Our target was a CBS domain-containing protein from Bacillales, possibly just one domain of it.

Target sequence: MQAYEIMINQVYKVKENDTVRSVIEKFIEHGISGLPVVNDRNEIVAYISDGDIMRYIGKTKDIVVDSFYYINVIKGEEFEERVEQILDLNVMKISKNKVIKVAWNAEIEKIAGILGKKQIKKLPVERNGVLVGIISRGDVIRNIFKSIL

Starting nanobody, numbered sequentially along the chain: EVQLLESGGGLVQPGGSLRLSCAASGRYADFEMMGWFRQAPGKGREFVATIEREGGRTYYGDSVKGRFTISRDNSKNTAYLQMNSLRAEDTAVYYCAAALAILTEVDDAEDYDYWGQGTQVTVSS

Predicted structure:
């Protein structure tokens, strides 16, 4: 059983020149937590997840300034400002450019091995350099175990 | 059990040639990436070359581009590194490395899942 037989063919994606707004819209509309970033040839150049968004908006930039008699806190950007600002950022500003992926004809046993060893949730599938699908841990579980339960 | 069996190292004069081989066996022997890193005495591990299983795309470190050629025979799960115009600075232990997945950053040793024991290449006059 190979990757193309178990993958989701309709992959939600954004382009490298898109904004994070486009990512968040897709997360909300489709109930997804991550998607690949592609170039104009539909080649994978990065991956962005809800965790990347959380790391940006949840970051505290307060600076603790110690004086001889007391500690002062210099307040950084407000949470609300970070939430507003992220929408207009280019996706590549917060996306991960290190992407682990598999070929369209990869065997399911190898796919399971990668998902287990690398501690990743989703695995993009490519054919001749082009994004053709995505596989989750759930996709692997359903295809391995459904027939033997 | 996965094994990467390396051969082809040795002593050669400057300007000479060697061909390294790396045969993969065991579970997942159809690795998506197969390639070489090298380590000279007192230096860190340096990326040499890697090749993808499908489509045969090749990638080379800047220090070897134009002199080394990587290829593979998928029917034998074997990669080959043809090393031409060898120089003294090519002297190193060459390690075959293989990755289960296709990599976007092909020169990061941490992303390669399996490693050979290494083979010595010595270039001396």
């Amino acid at each position: 059983m190979q990757a193309y037989e178990i993958m989701i063919n309709q992959v939600y994606k954004v382009k490298e020149n898109d904004t994070v707004r486009s990512v968040i819209e897709k997360f909300i509309e489709h109930g997804i937590s991550g998607l690949p970033v592609v170039n104009d040839r539909n080649e994978i150049v990065a991956y962005i997840s809800d965790g990347d968004i959380m790391r940006y908006i949840g970051k505290t930039k307060d600076i603790v300034v110690d004086s001889f008699y007391y500690i002062n806190v210099i307040k950084g950007e407000e949470f609300e400002e970070r939430v507003e600002q992220i929408l207009d950022l280019n996706v590549m500003k917060i996306s991960k450019n290190k992407v682990i992926k598999v070929a369209w004809n990869a065997e399911i046993e190898k796919i399971a091995g990668i998902l287990g060893k690398k501690q990743i949730k989703k695995l993009p599938v490519e054919r001749n350099g082009v994004l053709v699908g995505i596989i989750s841990r759930g996709d692997v579980i359903r295809n391995i175990f459904k027939s033997i339960l | 059990e996965v094994q990467l069996l390396e051969s082809g190292g040795g002593l050669v004069q400057p300007g000479g040639s060697l061909r390294l081989s790396c045969a993969a066996s065991g579970r997942y022997a159809d690795f998506e990436m197969m390639g070489w890193f090298r380590q000279a005495p007192g230096k860190g591990r340096e990326f040499v070359a890697t090749i993808e299983r499908e489509g045969g795309r090749t990638y080379y470190g800047d220090s070897v581009k134009g002199r080394f050629t990587i290829s593979r025979d998928n029917s034998k799960n074997t990669a080959y590194l043809q090393m031409n115009s060898l120089r003294a600075e090519d002297t190193a232990v060459y390690y075959c490395a293989a990755a289960l997945a296709i990599l976007t950053e092909v020169d990061d040793a941490e992303d390669y899942d399996y490693w050979g024991q290494g083979t010595q290449v010595t270039v001396s006059s």

Every structure and binding effect you will meet here was predicted by computation, and none was measured.

We began with D30Y, in the binder's CDR1. Taken on its own, this edit appeared to disfavor predicted binding. Neither the starting design nor the variant could be placed reliably on the target, so contacts could not tell us why. Asp30 stayed.

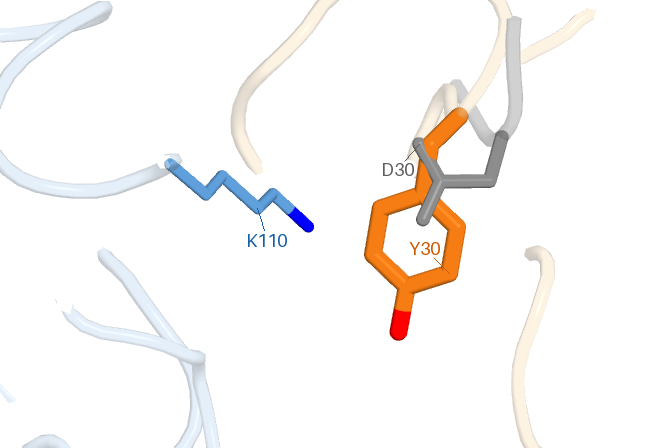
D30Y near target Lys110, with the old binder laid onto the new pose; close-ups show the old side chain in gray, the new one in orange and target residues in blue. In every panel, a dashed line is a polar contact in that particular model; the description keeps to bonds found in a majority of the models.

Next came E105I, in CDR3. Against the target, this variant was predicted to perform better than the starting design. Where there had been no dependable binding mode, Ile105 now rested against the target's loop residues Asn97 and Lys98. Lysine has a long hydrocarbon stem beneath its charge, and that may have suited isoleucine better than glutamate. This variant became the incumbent, the design on which further edits were made.

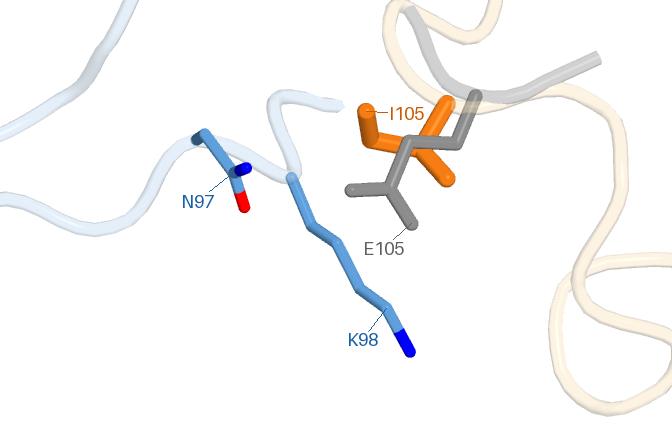
E105I, with target Asn97 and Lys98.

With L100Y, also in CDR3, the modelled grip on the target was tighter than before. Leu100 had touched the target's helical Ile114 and hydrogen-bonded through its backbone to target Lys110. Tyr100 gave up that bond but lay against both residues, perhaps offering them a broader surface. Elsewhere, binder Tyr28 gained contact with target Glu107 and a hydrogen bond to Glu109, while binder Asp30 came near the like charge of Glu107. Binder Arg27 and Glu32 lost their salt bridges to Glu109 and Lys110, respectively. With so much rearranged, the benefit need not have come from the new ring's own contacts. We carried L100Y forward.

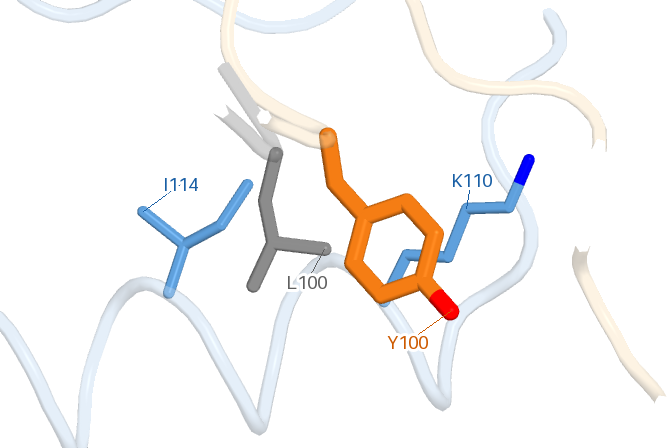
L100Y, with target Lys110 and Ile114.

The next step, I102F in CDR3, appeared to strongly disfavor predicted binding. Ile102 had nestled against target Lys101, Ala103 and Glu126, with a backbone-to-backbone hydrogen bond to Lys101. With phenylalanine there, the binder no longer settled into a credible pose. The incumbent kept its isoleucine.

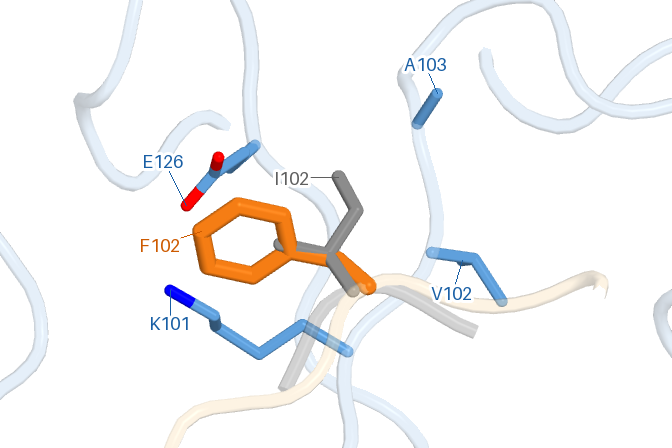
I102F, with the variant laid onto the earlier design's pose beside target Lys101, Val102, Ala103 and Glu126.

At the same position, the I102L variant was predicted to perform far worse than the incumbent. It too left the binding mode uncertain. Notice that leucine is as large as isoleucine and similarly hydrophobic, so bulk alone could not explain both results. Isoleucine branches right next to the backbone, and that shape may have both fitted the site and favored the extended chain that paired with target Lys101. Again, Ile102 stayed.

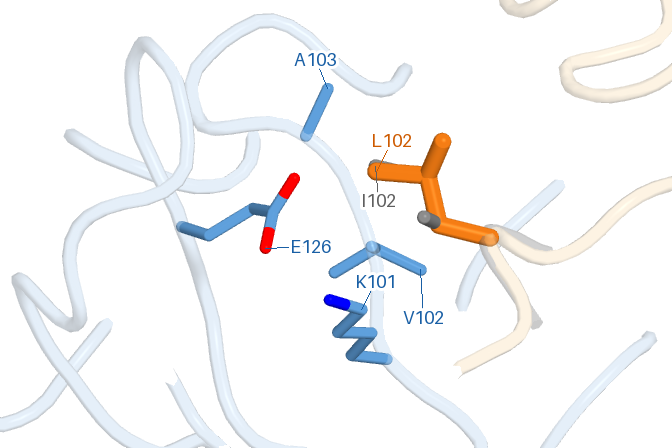
I102L, with target Lys101, Val102, Ala103 and Glu126.

Back in CDR1, Y28V left the computed grip far looser than before. Tyr28 had stretched across target Glu107, Glu109 and Lys110 and hydrogen-bonded to Glu109. Valine, short and without a hydroxyl, reached only Lys110. The salt bridges from binder Arg27 and Glu32 returned, and Asp30 was relieved of its like-charged neighbor, but apparently none of this made up for the tyrosine. We kept Tyr28.

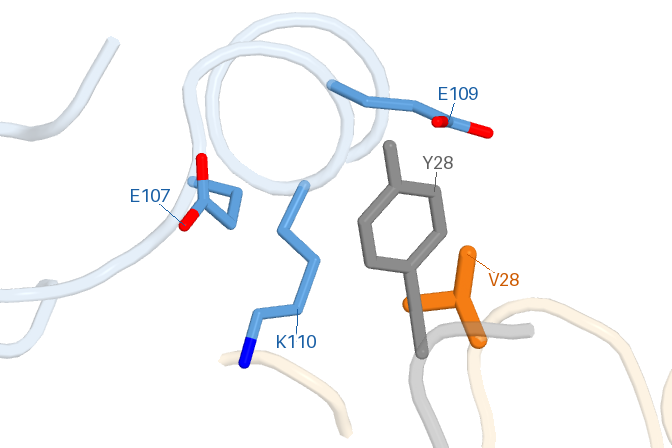
Y28V, with target Glu107, Glu109 and Lys110.

Then came Y114N, at the far end of CDR3, which appeared to disfavor binding in the model. Binder Tyr114 had hydrogen-bonded to Lys117 on the target's helix. Asparagine can form such bonds too, but it is much shorter and made no lasting contact. Binder Asp30 also lost its backbone hydrogen bond to target Lys110, and binder Tyr100 slipped off target Ile114. The edit was dropped.

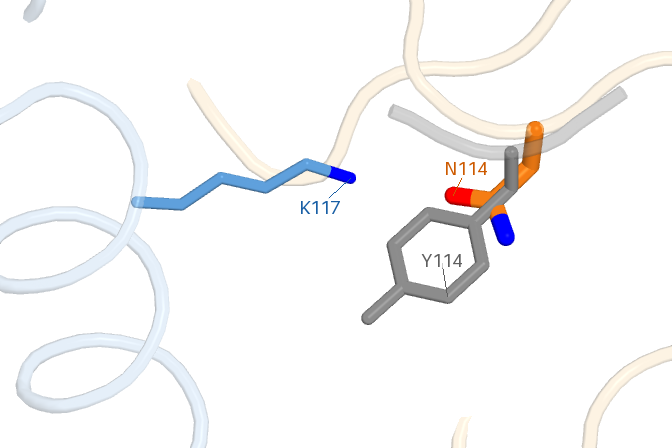
Y114N, with target Lys117.

Y114H put a different ring there, and this variant was predicted to perform worse than the incumbent. Histidine also failed to engage the target steadily, and the same Asp30 and Tyr100 contacts disappeared. New salt bridges, from binder Asp111 to target Lys118 and from binder Asp113 to target Lys117, did not rescue it. Both replacements suggested that tyrosine's reach mattered, so Tyr114 remained.

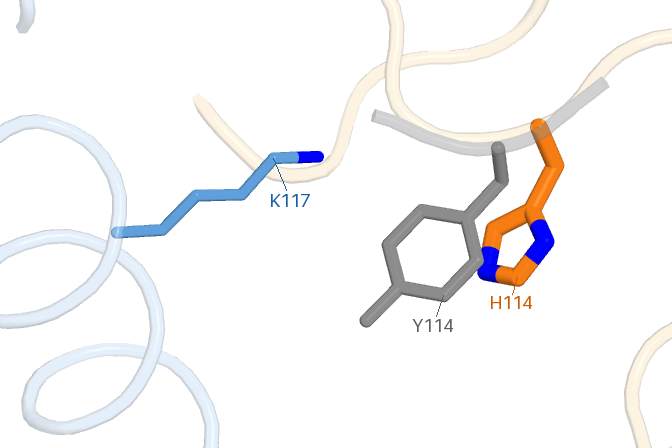
Y114H, with target Lys117.

We moved to CDR2 with G55T, and the predicted grip was tighter than before. Gly55 had made no regular contact, and Thr55 only grazed target Asn128 and Gly129, which hardly explained the gain. Its neighbors changed more: binder Glu54 gained a hydrogen bond to target Trp104, and binder Arg57 a salt bridge to target Glu43. Replacing flexible glycine may have steadied the loop in a useful shape. The gain came even though binder Glu52 approached the like charge of target Glu126, and binder Tyr100 and Ala101 drew back from target Ile114. G55T joined the incumbent.

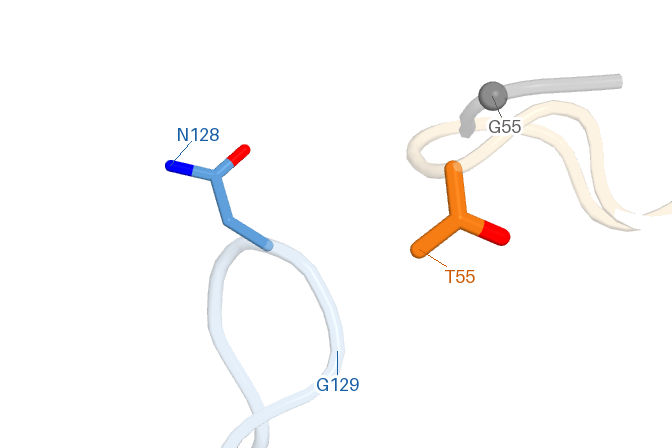
G55T, with target Asn128 and Gly129.

Nearby in CDR2, R53Y appeared to be strongly unfavorable for predicted binding. Arg53 had hydrogen-bonded to target Asn105, whereas tyrosine found no stable partner. Binder Glu54 picked up contact with target Arg127, but binder Glu110 lost its backbone hydrogen bond to target Lys118. A rigid ring probably could not stand in for arginine's long, flexible hydrogen-bond donor. We retained Arg53.

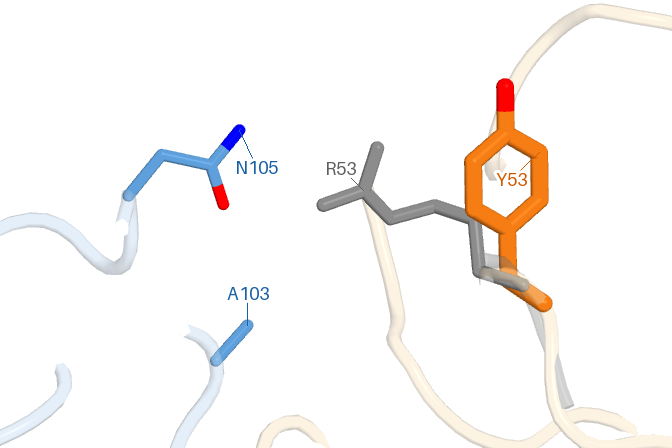
R53Y, with target Ala103 and Asn105.

In CDR3, the A101V variant was expected to perform far worse than the incumbent. Ala101 had just brushed target Ile100, Lys101 and Ile114, and valine pressed more fully against the two isoleucines. You might think that would help, but binder Tyr28 lost contact with target Glu107, and binder Glu32 with target Ala103. The added bulk may have nudged CDR1 out of place. The alanine stayed.

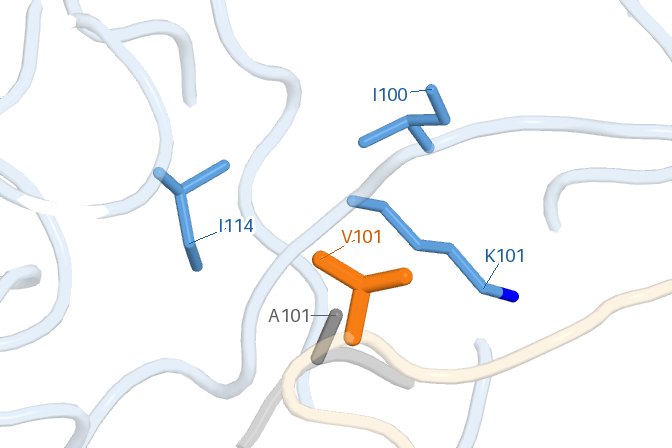
A101V, with target Ile100, Lys101 and Ile114.

With D113L, again in CDR3, the modelled grip was far looser than before. Asp113 had leaned on target Lys117 and formed salt bridges with both it and Lys118. Leucine is similar in shape but uncharged, and with it no reliable pose emerged. That pointed to the negative charge as an anchor on this basic stretch of helix. We kept Asp113.

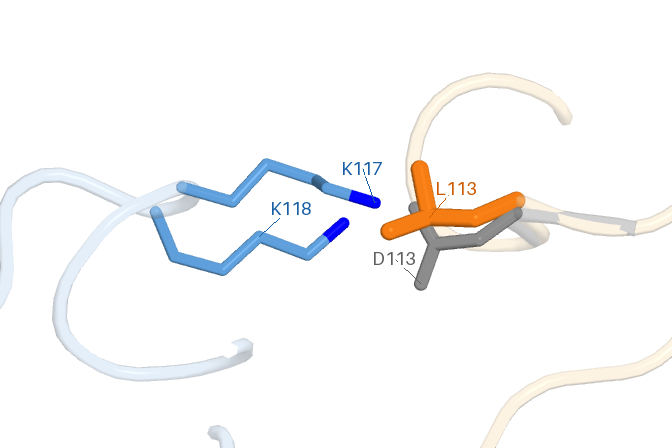
D113L, with the variant laid onto the earlier design's pose beside target Lys117 and Lys118.

Taken on its own, E54Y in CDR2 appeared to disfavor computed binding. Glu54 had hydrogen-bonded to target Trp104 and to the backbone of Asn128, while also resting against Asn128. Tyrosine traded all that for contact and a hydrogen bond with target Asn105, and binder Arg53 ended up near the like charge of target Lys110. The carboxylate seemed better suited to linking the Trp104 and Asn128 loops, and the incumbent was unchanged.

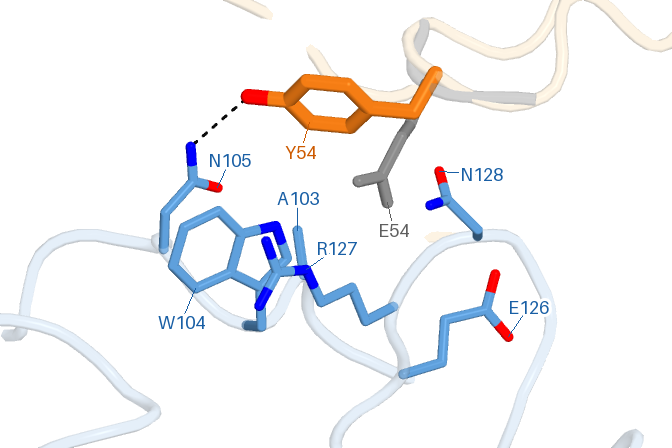
E54Y, with target Ala103, Trp104, Asn105, Glu126, Arg127 and Asn128.

Against the target, the CDR3 variant T104W was predicted to perform far worse than the incumbent. Thr104 had hydrogen-bonded to the backbone of target Asn97 and Val99, paired its own backbone with Val99, and fitted against Val99 and Lys101. With tryptophan, the binder could no longer be positioned with confidence. The large ring presumably could neither fit that close to the target's backbone nor replace the hydroxyl. Thr104 stayed.

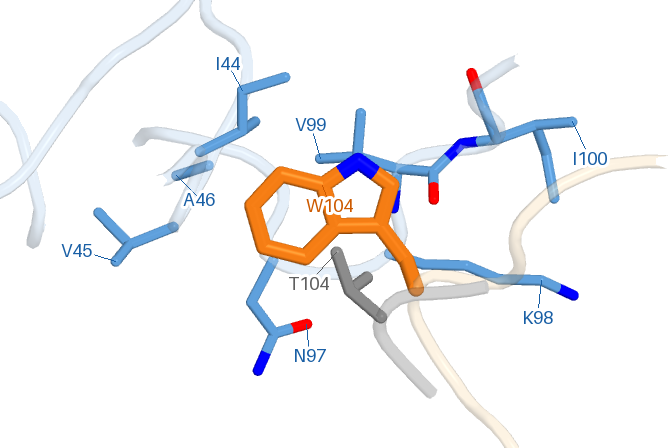
T104W, with the variant laid onto the earlier design's pose beside target Ile44, Val45, Ala46, Asn97, Lys98, Val99 and Ile100.

After E110D, in CDR3, the predicted grip was about as tight as before. Binder Glu110 had hydrogen-bonded to target Lys118 through its backbone, and aspartate did the same. Shortening the side chain while keeping the charge probably left the working part intact. With nothing gained, we kept the incumbent.

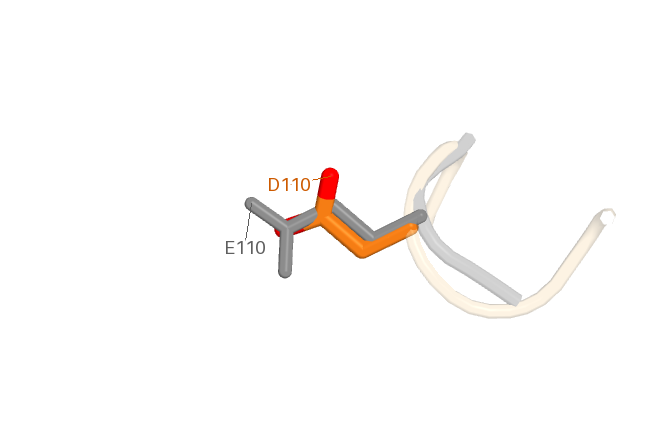
E110D, with no target residue close enough to be drawn.

That left E105I/L100Y/G55T as the best design overall. It was predicted to bind far better than the start, and its interface was modelled with confidence.

Final sequence: EVQLLESGGGLVQPGGSLRLSCAASGRYADFEMMGWFRQAPGKGREFVATIERETGRTYYGDSVKGRFTISRDNSKNTAYLQMNSLRAEDTAVYYCAAAYAILTIVDDAEDYDYWGQGTQVTVSS

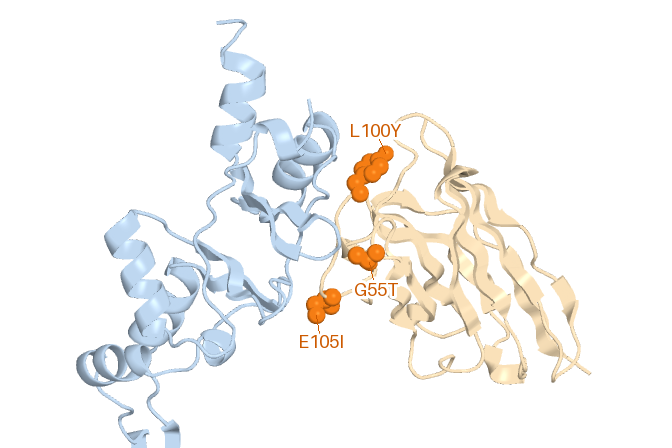
The whole final complex, with the target in pale blue, the binder in pale orange and side chains that differ from the start as orange spheres.

So what did this target want from a binder? Above all, the predictions favored a closely fitted CDR3 along the target's loop from Asn97 to Ala103. That meant a small Ala101, specifically isoleucine at 102, a compact hydrogen-bonding Thr104 and a nonpolar Ile105. Around that core, they favored acids facing the target's lysines. Binder Asp113 paired with Lys117 and Lys118, while binder Asp108 and Asp111, which we never varied, paired with Lys98.

Tyrosine was preferred at binder positions 28 and 100, beside target Lys110, and at 114, although its bond to target Lys117 was not evident in the final model. In CDR2, the predictions favored Arg53 and Glu54 for their hydrogen bonds to target Asn105, Trp104 and Asn128, with threonine over glycine at 55. Binder position 110 accepted either acid.

The changes they argued against were extra bulk at binder positions 101 and 104, a different shape at 102, smaller side chains at 28 and 114, loss of the charge at 113, and tyrosine in place of the charged residues at 30, 53 and 54.